The target is UPF0235 protein Ppha_2415 from Pelodictyon phaeoclathratiforme.

Target sequence: MIELREKNGSAVFVVKAQPRSSKSRVCGLYNGGLKVNLKAAPVDDAANRECCELFSKLFRIPPSRVHILSGQSSRTKTVMVEGISSKAAALVLEPFG

Starting antibody Fv, with heavy (HC) and light (LC) chains each numbered sequentially: VH: QVQLVQSGGGLVQPGGSLRVSCAASGFPISLFDMDWVRQAPGKGFEWVGRSSPGIDSYTTEYAASVRGRFTISRHTSEDLLYLELNTVKTEDTAVYFCARTLTTPTSDLDIYLFTQIWGQGTMVTVSS VL: DIQMTQSPSSVSASVGDRVIITCRASQGISDNLAWYQQKPGRAPRLLIYDTDLLKSGVPSRFSGRGSGTEFTLTINSLQPEDFATYYCQQTKSSSWTFGGGTKVEIK

Co-folded model of the target and the binder:
């Protein structure tokens, strides 16, 4: 199952990004976090923006409410979905784990 | 346990009306797109319509074949989804499935939905 | 609407066989295709979404390939529980359309 934390009412989880992929998508569970494929390179704003857009669409929230708390230059990123409790996030992410 | 349990259905005369209900357990339907899909006897599937989650104001969309005749609604505090079939025709005879759908962010970051959890199906027969 | 054409309409196979089912879209749908399994009197079961992503709990003998307009579902080493009807579904447009189905029967 995905490992979720909560910070001020917002779910937090780990994402393992695979950069330079042919398409952008959420792939499934990986070591307690989520594996995602990103088209962009791993070290610029485009990759982080793409990651936020994936989760904004999955959680049906604006991209501005998806934050990368750490790992902006890393394949392993800590992502927060603002205003979505860890319980609610677990329900949305359940199909992937 | 996450599941969808349907009720209602049965026999209805052409031109009549019928309601099919879908009860969710284990999740709040307000967080998900909820769909209706039908399967005529011995046939494949036809999408009927969709109700959006609460963040998208529960808007509805319908297949052309049923638009203006069918209505999707929710009782969100009870986690119930309804399909009201009005002015029914014999070609509406089918097993009706409710479904929880998941938004998948795909290659162009477009929102595309797939049916991950299905109800057990409810037979609606339209016959004189 | 985007029309989905499945072939074959049925296939007779033995346990252990490799079965390939083809789905063609009337226009490009990128990778927006799902595969479902349905047994008689039952609701369908999602196998694969987004062309090649296995749903959690689906055996690895199922695989999907394709892009654009041509897609395949492969069942490697058919098992007794795999005798069912299989459907593809395009998810490119919000108005979903499904293939006509492929019935996999015991030989």
């Amino acid at each position: 199952m995905i490992e979720l934390r909560e910070k001020n009412g917002s779910a937090v989880f780990v994402v393992k990004a695979q950069p330079r992929s042919s398409k952008s998508r959420v792939c499934g569970l990986y070591n307690g976090g989520l594996k995602v494929n990103l088209k962009a390179a791993p070290v610029d704003d485009a990759a982080n923006r793409e990651c936020c857009e994936l989760f904004s669409k999955l959680f049906r929230i604006p991209p501005s409410r998806v934050h990368i708390l750490s790992g902006q230059s890393s394949r392993t990123k800590t992502v927060m979905v603002e205003g979505i409790s860890s319980k609610a996030a677990a329900l949305v992410l359940e199909p992937f784990g | 346990q996450v599941q969808l349990v349907q009720s209602g259905g049965g026999l209805v005369q052409p031109g009549g009306s019928l309601r099919v209900s879908c009860a969710a357990s284990g999740f709040p339907i307000s967080l998900f797109d909820m769909d209706w899909v039908r399967q005529a006897p011995g046939k494949g599937f036809e999408w009927v319509g969709r109700s959006s989650p609460g963040i998208d104001s529960y808007t509805t969309e319908y297949a052309a074949s049923v638009r203006g005749r069918f209505t999707i609604s929710r009782h969100t505090s009870e986690d119930l989804l309804y399909l009201e079939l009005n002015t029914v025709k014999t070609e509406d005879t089918a097993v009706y499935f409710c479904a929880r759908t998941l938004t998948t962010p795909t290659s162009d970051l477009d929102i595309y939905l797939f049916t991950q959890i299905w109800g057990q199906g409810t037979m609606v027969t339209v016959s004189s | 609407d985007i029309q989905m054409t499945q072939s074959p309409s049925s296939v007779s196979a033995s346990v252990g066989d490799r079965v390939i089912i083809t789905c063609r879209a009337s226009q490009g749908i990128s990778d927006n295709l799902a595969w479902y399994q349905q047994k008689p009197g039952r609701a369908p079961r999602l196998l694969i979404y987004d062309t090649d992503l296995l749903k959690s709990g689906v055996p690895s003998r199922f695989s999907g390939r394709g892009s654009g307009t041509e897609f395949t579902l492969t069942i490697n080493s058919l098992q007794p529980e795999d005798f069912a009807t299989y459907y593809c579904q395009q998810t490119k447009s919000s108005s979903w359309t499904f293939g006509g189905g492929t019935k996999v029967e015991i030989k």

All structures and binding outcomes described here are computed, and none was measured in an experiment.

Trial 1 combines HC G26->K, LC D50->E and LC S56->N. Initially, HC G26 grazes target L91, LC D50 forms a salt bridge with target R25, and LC S56 hydrogen-bonds to the backbone of target G97. The edits are predicted to be tolerated without benefit, so the starting design remains the current lead. LC E50 rests against target R25 without the bridge, LC N56 only brushes target G97, and HC K26 finds no lasting partner. The retained negative charge may cushion the change at LC 50.

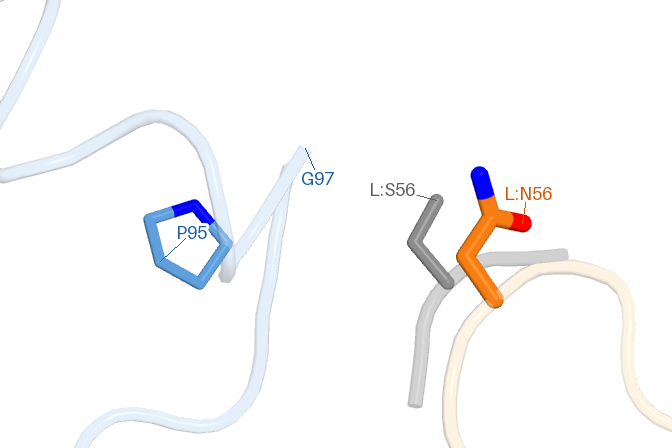
LC S56->N is shown with target P95 and G97, with the old side chain gray, the new one orange and target residues blue. The close-ups each come from a single predicted structure, whose polar contacts are dashed; the text follows the consensus of the predictions, so the two can differ.

Trial 2 makes HC D33->E, HC S107->D and LC L53->D. The original residues respectively pair with target R60, touch target K23 and lie against target R25. This set is predicted to be severely damaging and is dropped. No reliable pose emerges, but one possible cause is that LC D53 replaces a nonpolar contact with more negative charge beside LC D50 and D52.

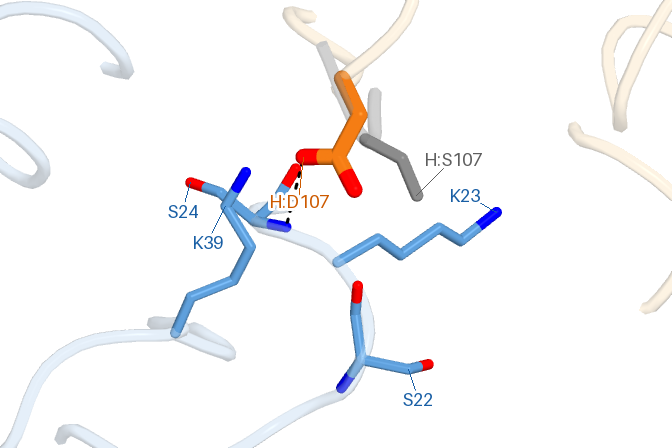
HC S107->D is shown with target S22, K23, S24 and K39.

Trial 3 introduces HC P105->W, HC D110->N and LC D50->N. HC P105, in CDR-H3, sits against target L54 and K57, HC D110 has no persistent contact, and LC D50 pairs with target R25. The variant is predicted to bind far worse and is discarded. Its placement is uncertain, though a bulky ring replacing a loop-constraining proline, or the lost charge at LC 50, could be responsible.

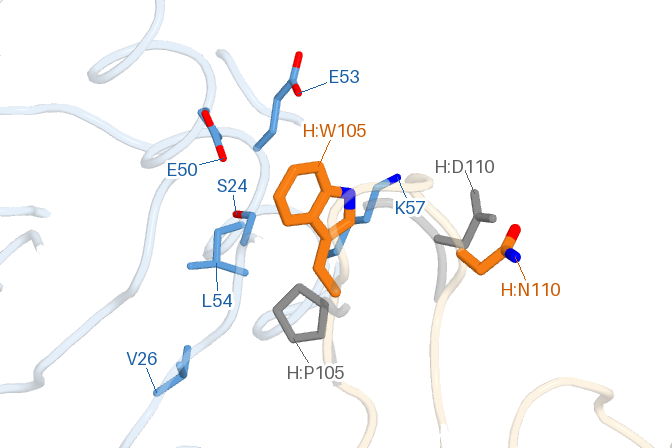
HC P105->W and HC D110->N are shown with target S24, V26, E50, E53, L54 and K57.

Trial 4 pairs HC Q116->D with LC D31->S. The glutamine touches target P95, and the aspartate, in CDR-L1, forms a salt bridge with target K23. The pair is predicted to be advantageous and enters the current lead. LC S31 hydrogen-bonds to target K23, while HC D116 lies near the like-charged target E94. HC L31 replaces HC F27 against target L91, and LC K55 bonds to the backbone of target P95, although contacts with target K57 and F96 are lost. This rearrangement may explain a gain that the local charges do not.

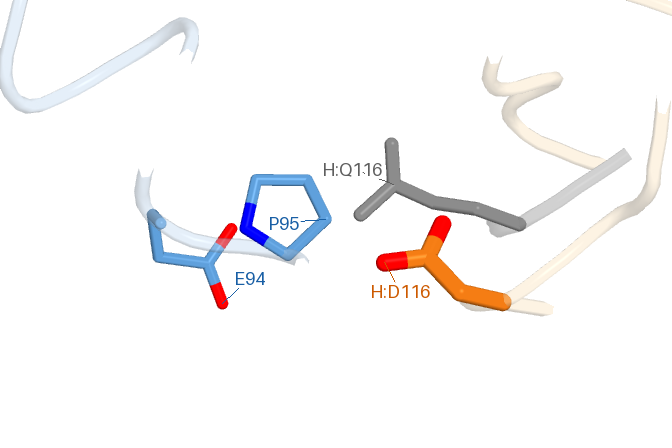
HC Q116->D is shown with target E94 and P95.

Trial 5 tests HC S107->G and HC D116->F. In the current lead, the serine hydrogen-bonds to target K39 and the aspartate neighbors target E94. Predicted binding is essentially unchanged, and neither edit is kept. HC G107 skims target K23 and S24, and HC F116 meets target P95, but the HC L31 and LC K55 contacts disappear. Those losses may offset the new packing and the relief of charge repulsion.

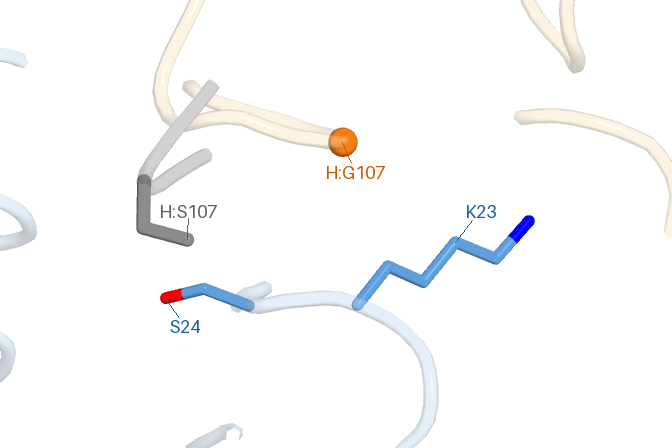
HC S107->G is shown with target K23 and S24, with the old binder superposed on the new pose.

Trial 6 applies HC S107->A and HC L109->W, replacing the serine bonded to target K39 and a leucine in marginal contact with target E53 and K57. These edits are predicted to stabilize the complex, and both are carried forward. Neither new residue holds a target contact. Instead, HC L102 reaches target L58 and HC F114 reaches target P95, while HC P105 leaves target L54, suggesting an indirect benefit from reseating CDR-H3.

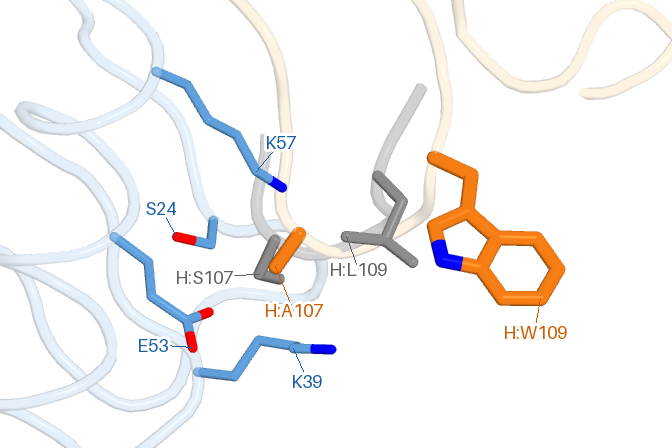
HC L109->W and HC S107->A are shown with target S24, K39, E53 and K57.

Trial 7 comprises HC L31->M, HC F32->Y and HC W109->G. The two CDR-H1 residues cover target L91 and P95, respectively, and the tryptophan has no stable partner. The result is predicted to bind worse, so the current lead stands. HC M31 still meets target L91, HC Y32 bonds to that residue's backbone, and HC L102 leaves target L58. Reduced nonpolar packing is a plausible cause.

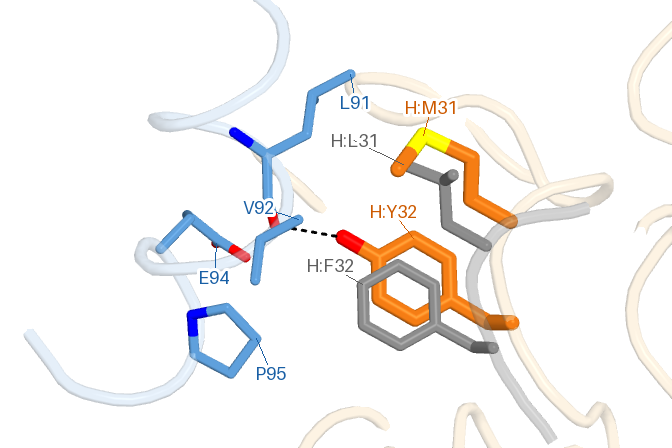
HC F32->Y and HC L31->M are shown with target L91, V92, E94 and P95.

Trial 8 alters CDR-L2 with LC D50->Y and LC S56->G. LC D50 now forms salt bridges with target K23 and R25, plus a backbone hydrogen bond to the latter, while LC S56 grazes target F96 and G97. The edits are predicted to destabilize the complex greatly and are rejected. No dependable pose is found, but removing the acid between two basic target residues seems the likelier cause.

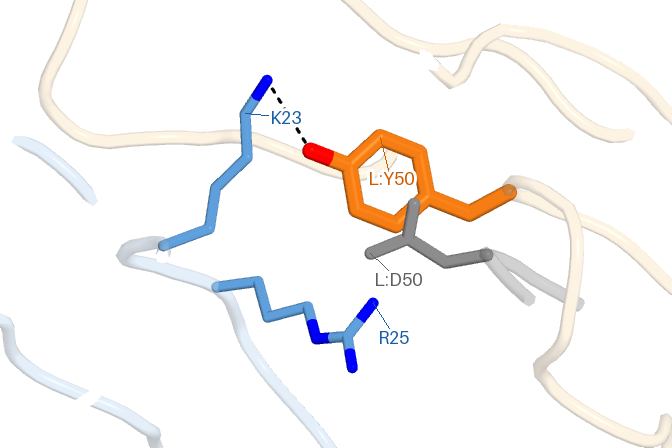
LC D50->Y is shown with target K23 and R25.

Trial 9 brings together HC D110->L, LC Y49->W and LC L53->F. HC D110 pairs with target K23, the framework residue LC Y49 bonds to the backbone of target C27, and LC L53 lies across target R25 and C27. The combination is predicted to be highly damaging and is not retained. LC F53 keeps both neighbors, but LC W49 trades the hydrogen bond for contact with target F96, HC L110 is disengaged, and HC L102 loses target L58. New contacts, including LC S56 with target G97, apparently fail to compensate.

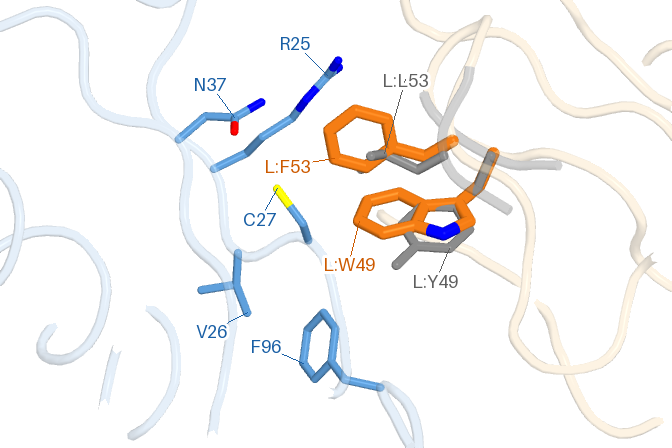
LC L53->F and LC Y49->W are shown with target R25, V26, C27, N37 and F96.

Trial 10 makes HC F32->G and LC S31->N, exchanging the ring on target P95 and the hydroxyl bonded to target K23. Much worse binding is predicted, and the current lead is kept. HC G32 loses contact, LC N31 scarcely reaches target K23, and HC contacts with target L91 and R60 lapse, although HC P105 gains target V26 and L58. Losing the ring may loosen the surrounding loops.

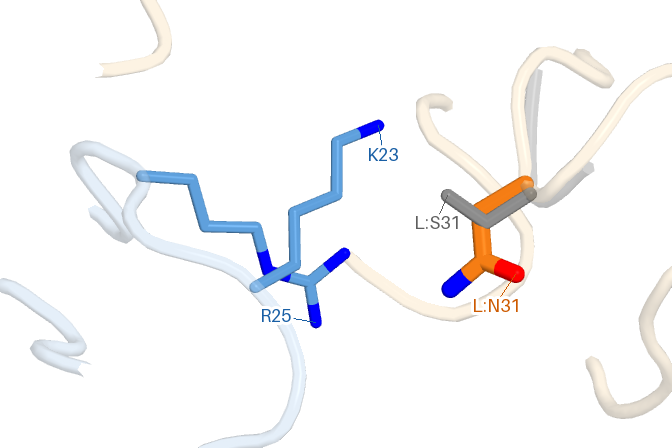
LC S31->N is shown with target K23 and R25.

Trial 11 couples HC F32->Y with HC P53->N. The phenylalanine rests on target P95, and the CDR-H2 proline lightly touches target R60. Together the edits are predicted to be tolerated, with no gain, and are not adopted. Both positions keep their contacts, which suggests that either aromatic ring can serve at HC 32. HC L102 again leaves target L58, so that loss alone probably does not explain the earlier setbacks.

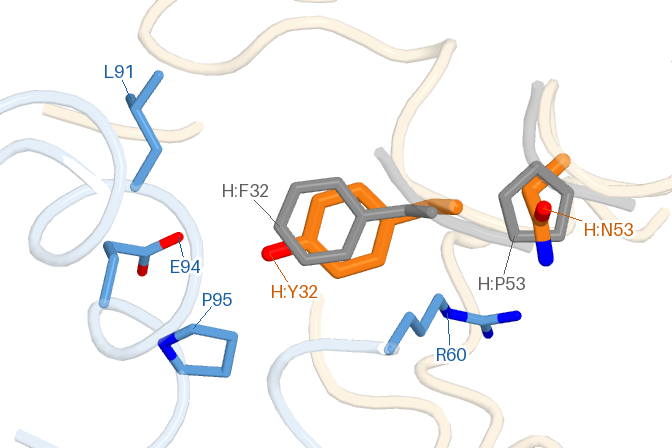
HC F32->Y and HC P53->N are shown with target R60, L91, E94 and P95.

Trial 12 introduces HC S52->K, HC W109->G and HC D110->K. Of the old residues, only HC D110 steadily engages the target, through a salt bridge to target K23. This variant is predicted to bind far better and becomes the current lead. None of the new residues makes a lasting target contact. HC T104 gains target L58, while HC D56 loses its bridge to target R60. The contacts do not explain so large a gain, though altered loop flexibility or charge may contribute.

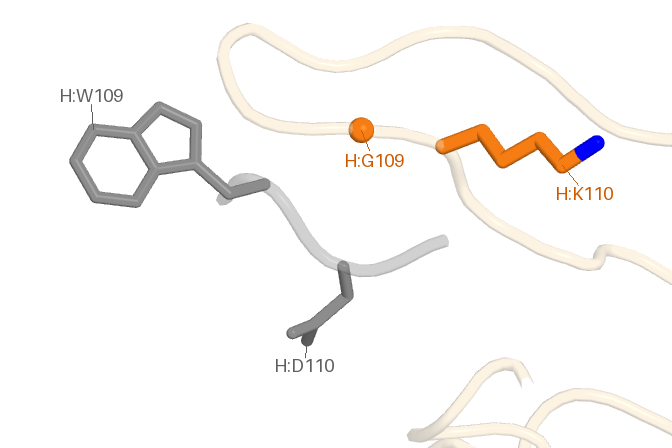
HC W109->G and HC D110->K are shown with the old binder superposed on the new pose and no target residue near enough to draw.

Trial 13 tests HC R100->Q and LC S31->R. The arginine forms a salt bridge with target E94 and leans on target P95, and the serine bonds to target K23. The pair is predicted to be very damaging and is dropped. Without a trustworthy pose the cause is uncertain, but the edits would remove a charge pair and put a positive side chain near target K23 and R25.

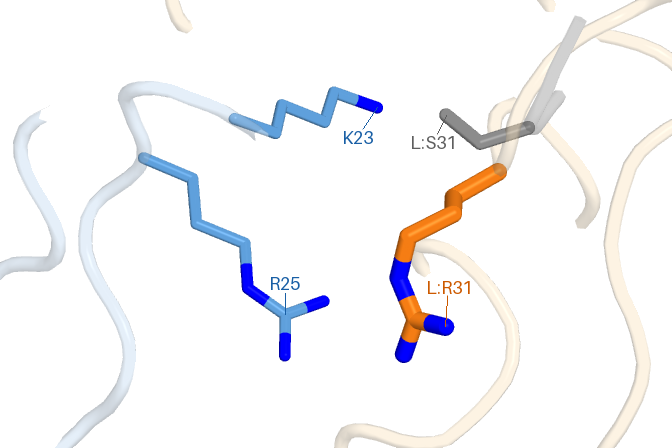
LC S31->R is shown with target K23 and R25.

Trial 14 applies HC I55->L, HC F114->W and LC S31->T. The isoleucine touches target R60, the phenylalanine spans target P95 and F96, and the serine bonds to target K23. The set is predicted to destabilize the complex strongly and is discarded. HC L55 and LC T31 keep their partners, but HC W114 retains only target F96. The pose shifts, costing HC R100, T103 and T104 contacts, perhaps because the larger ring fits poorly.

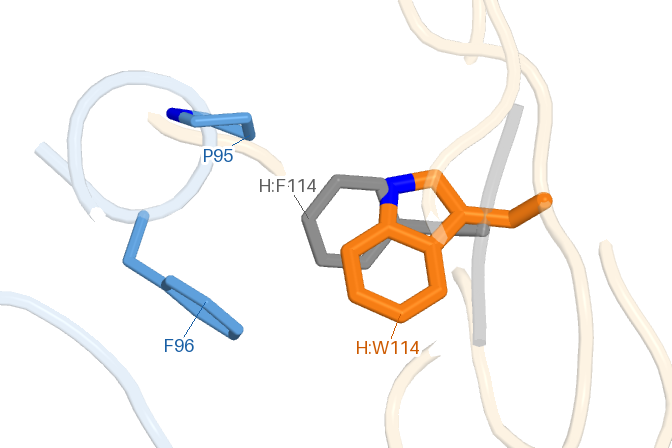
HC F114->W is shown with target P95 and F96.

Trial 15 combines LC S31->T and LC D50->F. Both old residues engage target K23, and the aspartate also holds target R25. The variant is predicted to bind much worse, leaving the current lead in place. As in the other trials that remove the acid at LC 50, no reliable pose results, which points to that charge, although it is never changed alone.

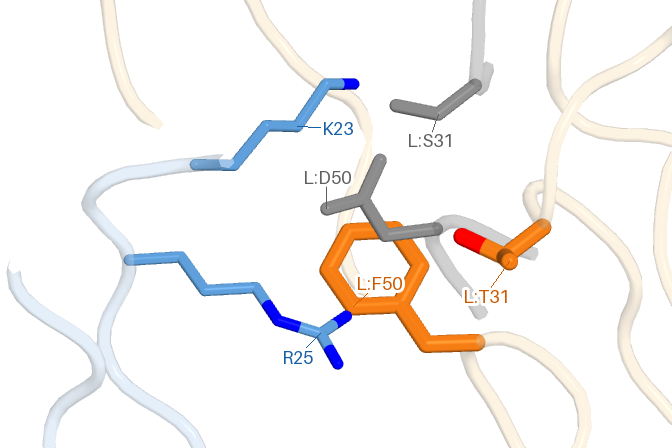
LC D50->F and LC S31->T are shown with target K23 and R25.

The best design comes from trial 12 and is predicted to bind far better than the start. Its net edits are HC S52->K, HC S107->A, HC L109->G, HC D110->K, HC Q116->D and LC D31->S.

Final sequence: VH: QVQLVQSGGGLVQPGGSLRVSCAASGFPISLFDMDWVRQAPGKGFEWVGRSKPGIDSYTTEYAASVRGRFTISRHTSEDLLYLELNTVKTEDTAVYFCARTLTTPTADGKIYLFTDIWGQGTMVTVSS VL: DIQMTQSPSSVSASVGDRVIITCRASQGISSNLAWYQQKPGRAPRLLIYDTDLLKSGVPSRFSGRGSGTEFTLTINSLQPEDFATYYCQQTKSSSWTFGGGTKVEIK

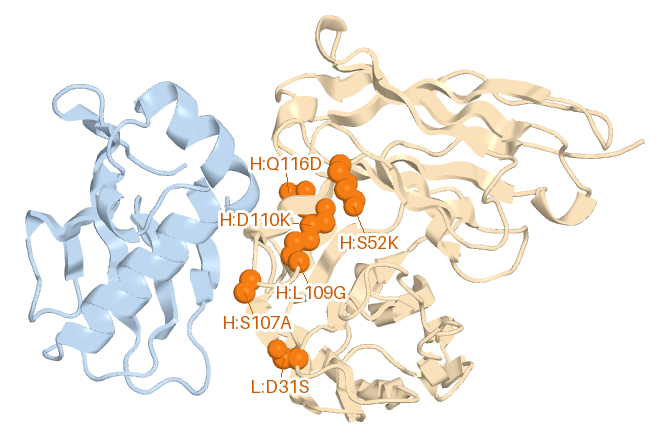
The final complex is shown with the target pale blue, the binder pale orange and side chains that differ from the start as orange spheres.

Because every edit is tested alongside others, preferences at single positions remain inferences. Against basic target K23 and R25, the predictions favor acids at LC 50 and 52, a small hydroxyl at LC 31 and leucine at LC 53, with LC Y49 bonding to the backbone of target C27. The nonpolar surface of target L58, L91, P95 and F96 suits leucines at HC 31 and 102, an aromatic ring at HC 32 and phenylalanine at HC 114. HC R100 supplies a positive partner for target E94, while HC I55, T103, T104 and P105 cover the stretch from target K57 to R60. HC K52, G109 and K110 are favored as a group despite lacking steady contacts. The predictions argue against combinations that neutralize LC 50 or HC 100, put arginine at LC 31, strip the ring from HC 32, or place tryptophan at HC 105, HC 114 or LC 49.